Engineer: The target is FsC-acetyl coenzyme A-N(2)-transacetylase from Aspergillus fumigatus: MTIKAQPTLHTARLELVPLGHEHREFTMKLDMDPEVMKMVAFGRPFTEDEAIQVHTWLMNCATSVPGFGTWVGFAEGEFVGWWVLAPVPTTENPKSFRTDRTEYGFRVSPKFWGQGYAKEGAREMVRYAFEELGLAEVIGETMTINMASRAVMAGCGLTHVETFFNKYDTPPPGIEEGEVRYSITREEWLRMQKPSMTRSRWFPAFASWLPRLLLSRLWSYIFQGRRLAAGAASP

The starting design is a 69-residue minibinder: MNWMGRLVQKMDGKANRVESLVDDPEATDEELEEAVAVFLDAYNAMSDMDQVLVLYYFNKVKRSVARRL

In silico complex, binder last:
């Protein structure tokens, strides 16, 4: 049985490479930054030991479900942030993972805030999840007051499906407003990609004979400056 | 807060409960044993992957119990 490896992915400005051990200092720097962490977990920076364990967990996402994992994003060689497609435990067994659904997440270095990088990487994660992995659903969760994170989810087409409240011994500031879950199904995502029938001719016959992987590679080439990702185009 | 954040929060809270009972002169052995059991039940229910994420809190429980002994 062959486990699908994470591919290197590309957006207009980002090279998204699979997270490796060599990236540990990058992920730890974000997890230990108070501005990054104020609406995450405890609302405080992680300790060094906590951040090391988070890096290991992020790497282990790649062996949880084929094609899942964490990517590190670089813009012109500079570290921007990381994006994850994380496993979701099954209802009946928390030691097993669903293969039809992922929870996405990200953190972006403060130097790159306000420039659309979080959304750019997140949109590619969602595209990859639906087009290349064929997942049924992508979910995301954040604090109700985290308007930046909610805007990224909405910008990727996810919609608010639940507000919920948990009790925490170390409550981050603002948690009293609760937490939100956003979601998008593959069917909803596909509808967003297609113009209305009154604005376009019947297209499914043309698209149905192209391999989904090849079609997504051609799309990236066309829209991302004409570079073909040759590794992903191999048989 | 995503799944990772809720997981560390949950285990930190259970570890803090153990620590507070170790440091409380009025706490009974039964209260401490119950708090440790609650922590261990949650920990042992996790995947191997999630156990790595919360190892810091597991070690905190170990250190707290060792102080009582």

Where do they meet?

Analyst: Binder helix 1 lies against target Ala41, Phe42 and Tyr168 and reaches the acidic Glu103, Glu141 and Glu179. Helix 3 covers the target helix bearing Val54 and Trp57, and the preceding binder loop meets target Lys95. All structures and outcomes here are computed predictions, plausible but unmeasured.

Engineer: What does p.Met1Tyr/p.Tyr56Arg do to the binder?

Analyst: Met1 rests against target Ala41, Tyr168 and Pro172, and Tyr56 contacts target Asp49 and Gln53. The pair is predicted to bind far worse than the start. Tyr1 moves to target Trp57, Ala86 and Glu103, Arg56 only grazes the surface, and helix 1 loses contacts, suggesting that it is displaced.

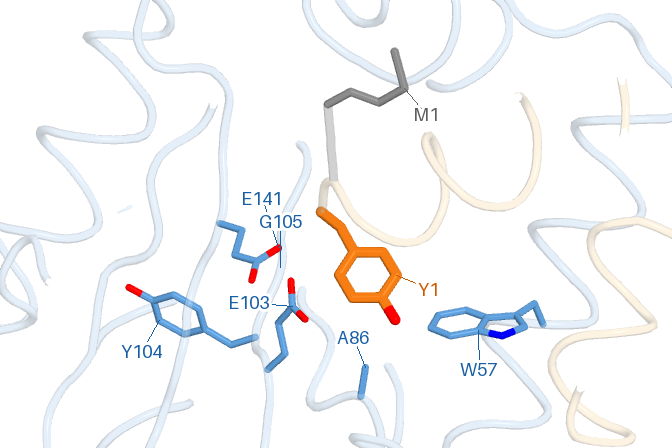
Binder p.Met1Tyr (old side chain gray, new orange) near target Trp57, Ala86 and Glu103 (blue), with the old binder overlaid on the new pose. Only one of the repeated predictions is pictured each time, with dashes for its possible hydrogen bonds; some don't hold up in repeat predictions, and the text doesn't count them.

Engineer: And p.Val52His/p.Tyr57Asp?

Analyst: Val52 touches target Thr56, and Tyr57 hydrogen-bonds to target Glu50. Predicted binding is about unchanged, so the start remains the running best. His52 keeps its contact, while Asp57 has no lasting partner, so the tyrosine's bond seems dispensable.

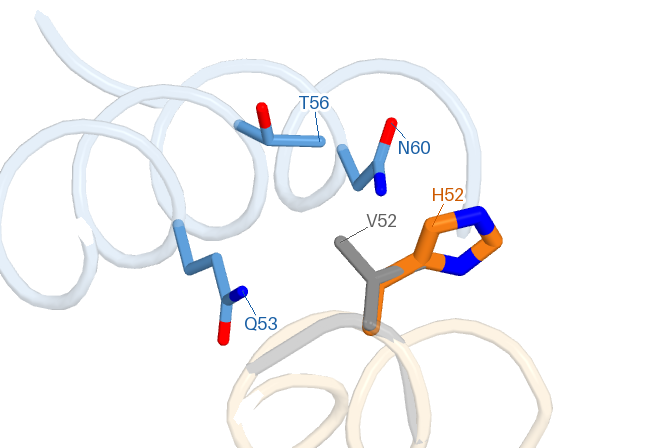
Binder p.Val52His beside target Gln53, Thr56 and Asn60.

Engineer: What about p.Asn2Gly?

Analyst: Asn2, at the start of helix 1, brushes target Glu103 and Glu141. The replacement is predicted to bind slightly better and is kept. Glycine also skims target Glu179. The contacts explain little, though a small residue may fit more easily.

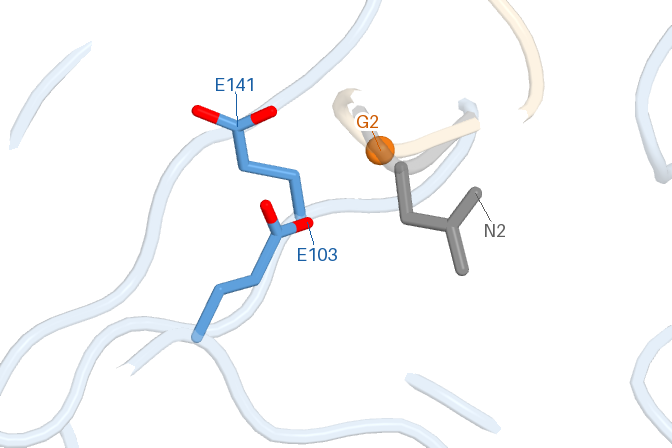
Binder p.Asn2Gly near target Glu103 and Glu141.

Engineer: How does p.Trp3Arg/p.Asp12Ala fare?

Analyst: Trp3 touches target Pro89 and bonds through its backbone to target Glu103. Asp12 meets target Phe42, near the like-charged Asp169. The pair is predicted to boost binding and is carried forward. Arg3 adds a hydrogen bond to the backbone of target Pro87, while Ala12 retains the ring contact without the repelling charge. Either could account for the gain.

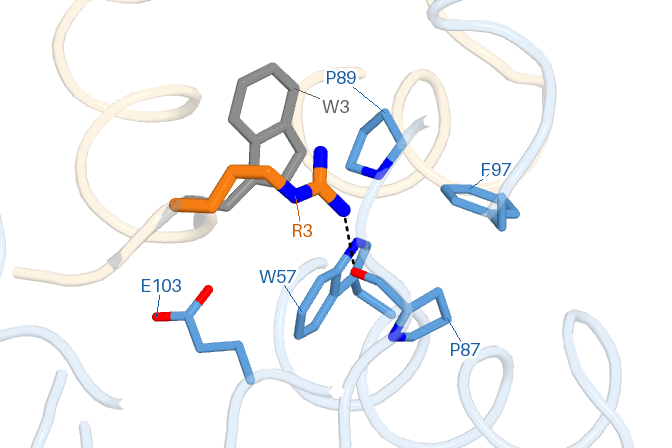
Binder p.Trp3Arg among target Pro87, Pro89 and Glu103.

Engineer: And p.Asn44Gln, in helix 2?

Analyst: The backbone of Asn44 hydrogen-bonds to target Lys95. The predicted effect is neutral, and the replacement is dropped. Glutamine makes the same bond, which needs no particular side chain.

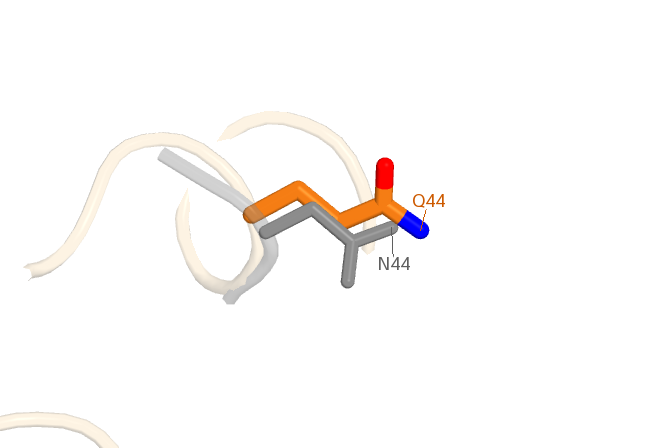
Binder p.Asn44Gln, with no target residue near enough to draw.

Engineer: What does p.Met1Tyr do alone?

Analyst: In the running best, Met1 touches target Ala41. The variant is predicted to bind more weakly, so methionine stays. Tyr1 adds contact with target Val40 and a hydrogen bond to target Arg107, which does not explain the loss. Perhaps a rigid ring fits less comfortably than a flexible chain.

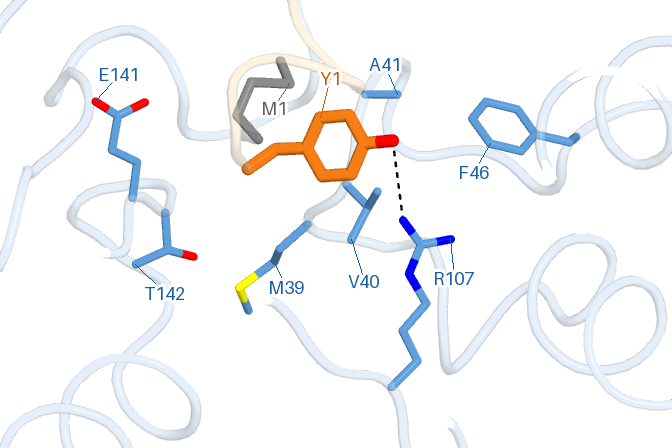
Binder p.Met1Tyr near target Val40, Ala41 and Arg107.

Engineer: What about p.Met46Leu/p.Val52Asp?

Analyst: Met46, in the loop, bonds through its backbone to target Lys95, and Val52 leans on target Thr56. The pair is level by the score and is set aside. Leu46 preserves the bond, while Asp52 hydrogen-bonds to target Asn60, possibly a roughly even trade.

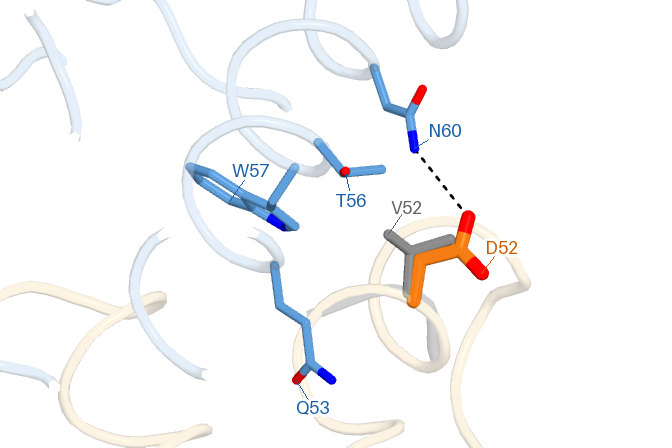
Binder p.Val52Asp beside target Thr56 and Asn60.

Engineer: And p.Met4Glu/p.Tyr56Lys?

Analyst: Met4 nestles against target Val54 and Trp57, and Tyr56 meets target Asp49 and Gln53. This trial is predicted to diminish binding greatly. Glu4 forms a salt bridge with target Arg107 but leaves Val54, and Lys56 leaves target Asp49. Binder Arg6 also loses target Phe164 and Tyr168. A charge on a hydrophobic patch is a plausible cause, but neither replacement is isolated.

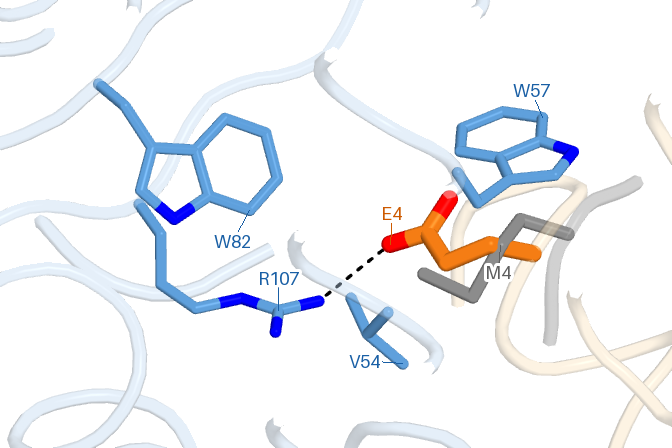
Binder p.Met4Glu among target Val54, Trp57 and Arg107.

Engineer: How about p.Leu53Tyr/p.Tyr57Asn?

Analyst: Leu53 covers target Val54 and Trp57, and Tyr57 bonds to target Glu50. Predicted binding hardly moves, so neither is kept. Tyr53 covers the same patch, suggesting room for a ring, while Asn57 makes no stable contact.

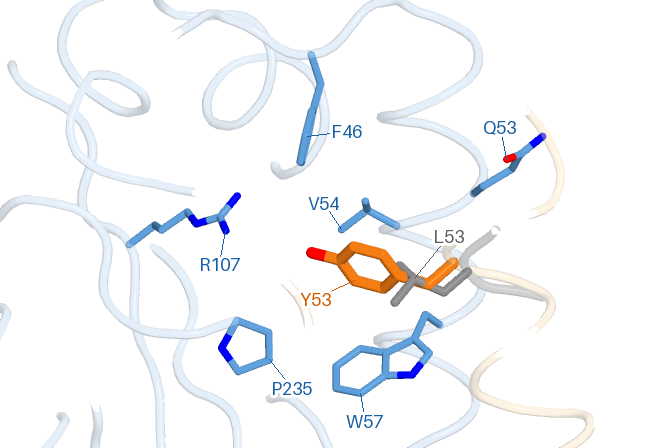
Binder p.Leu53Tyr near target Gln53, Val54 and Trp57.

Engineer: What comes of p.Leu55His/p.Tyr57Lys?

Analyst: The backbone of Leu55 bonds to target Gln53, and Tyr57 still engages target Glu50. The pair is predicted to bind more tightly and becomes the running best. His55 keeps the bond, Lys57 has no settled partner, and binder Val52 gains target Gln53. Lysine may suit the acidic surroundings, but the contacts leave the cause unclear.

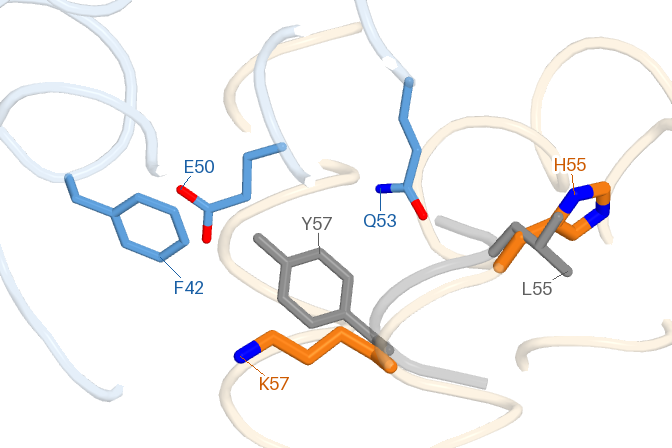
Binder p.Leu55His/p.Tyr57Lys with target Phe42, Glu50 and Gln53.

Engineer: And p.Gly2His/p.Met46Trp?

Analyst: Gly2 lightly contacts target Glu103 and Glu141, and Met46 has its backbone bond to target Lys95. The predicted effect is strongly negative. The binder cannot be placed reliably, so there are no trustworthy new contacts. Crowding at position 2 is only a guess.

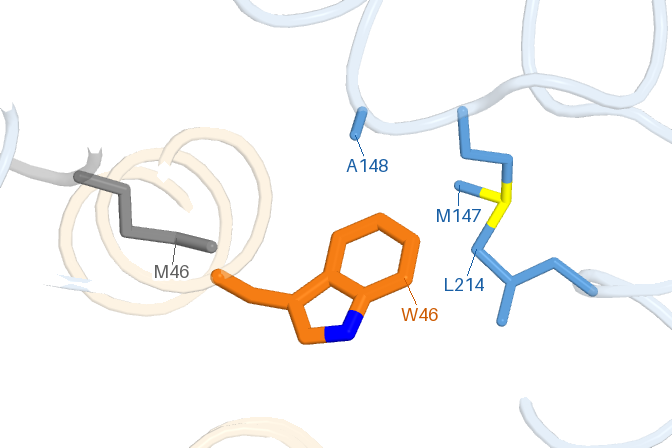
Binder p.Met46Trp with target Met147, Ala148 and Leu214, the old binder overlaid on the new pose.

Engineer: What about p.Asn16Arg/p.Met46Tyr?

Analyst: Asn16 just reaches target Asp169 and Thr170, while Met46 bonds to target Lys95. Predicted binding is similar, and the running best stands. Arg16 hydrogen-bonds to target Thr170, but binder Gln9 loses its bond to target Ala41, perhaps cancelling the gain. Tyr46 keeps the backbone bond, so a ring seems tolerable there.

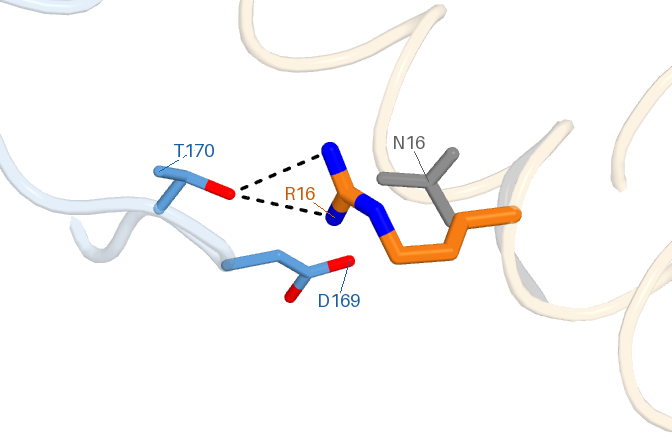
Binder p.Asn16Arg beside target Asp169 and Thr170.

Engineer: How does p.Ser47Pro/p.Tyr56Pro do?

Analyst: Ser47 sits against target Lys95 and Phe97, and Tyr56 against target Asp49 and Gln53. The trial roughly ties by the score and is not adopted. Pro47 adds target Pro94, while Pro56 keeps only contact with target Gln53, to which helix 3 loses backbone bonds. Gains in the loop may offset losses in the helix.

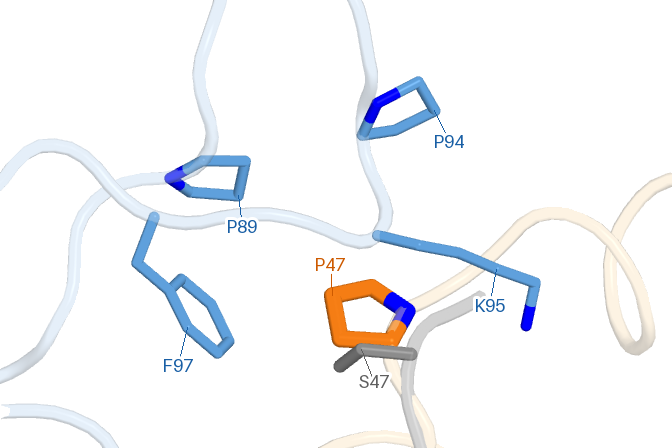
Binder p.Ser47Pro near target Pro94, Lys95 and Phe97.

Engineer: And p.Ala45Ser/p.Val52Asp?

Analyst: Ala45 grazes target Pro94 and Lys95, and Val52 now touches target Gln53 and Thr56. The pair is slightly inferior by the score. Ser45 stays peripheral, and Asp52 again bonds to target Asn60. That trade may cost more now that valine has an extra contact, although serine could also be responsible.

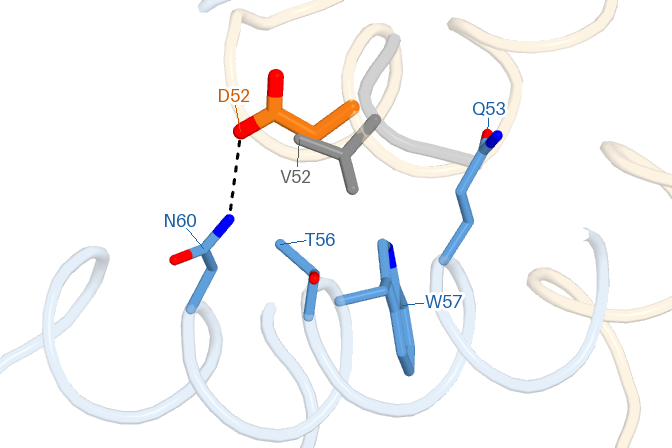
Binder p.Val52Asp with target Gln53, Thr56 and Asn60.

Engineer: What does p.Gly5Trp/p.Ala12Trp do?

Analyst: In helix 1, Gly5 scarcely meets target Ala41, and Ala12 rests on target Phe42. The variant is predicted to bind worse. Trp5 reaches target Met37, Val40, Phe46 and Arg107, and Trp12 spreads from target Phe42 to Val54. However, binder Lys10 loses its bond to target Asn166, and binder Ser47 leaves target Phe97, so the bulk may shift the binder.

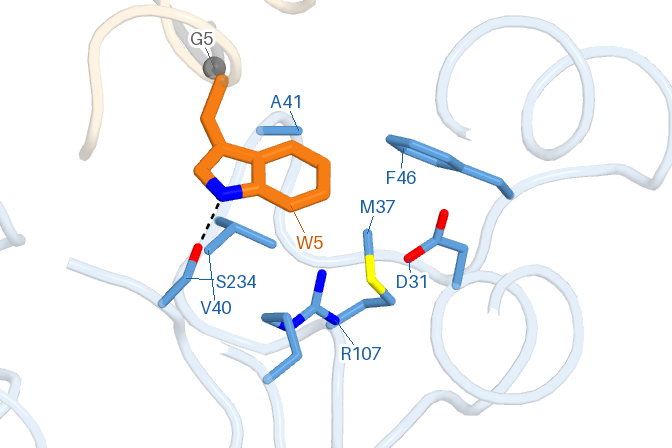
Binder p.Gly5Trp among target Met37, Val40, Phe46 and Arg107.

Engineer: Which design ranks highest overall?

Analyst: The one carrying p.Asn2Gly/p.Trp3Arg/p.Asp12Ala/p.Leu55His/p.Tyr57Lys, which has a confidently modelled interface and is predicted to bind far better than the start: MGRMGRLVQKMAGKANRVESLVDDPEATDEELEEAVAVFLDAYNAMSDMDQVLVHYKFNKVKRSVARRL

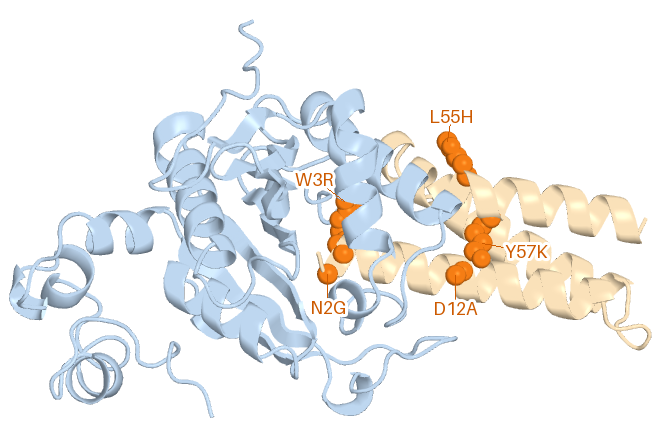
The final complex, with the target pale blue, the binder pale orange and side chains that differ from the start as orange spheres.

Engineer: What does this target want from a binder?

Analyst: The predictions favor hydrophobic side chains at binder positions 4, 49 and 53, around target Trp57. Binder Arg6 pairs with target Glu141 and Glu179, while binder Gln9, Lys10 and Asp50 supply hydrogen bonds. Of these positions, only 4 and 53 are varied, so the case for the others rests on contacts alone.

They also favor glycine at binder position 2, Arg3 together with Ala12, and His55 together with Lys57. Positions 44 and 46 bond through the backbone and accept some variety. The predictions argue against tyrosine at position 1 and against three combinations: tryptophans at 5 and 12, Glu4 with Lys56, and His2 with Trp46. Each of these alters the binder's first few residues, where preserving the fit appears to matter more than adding contacts.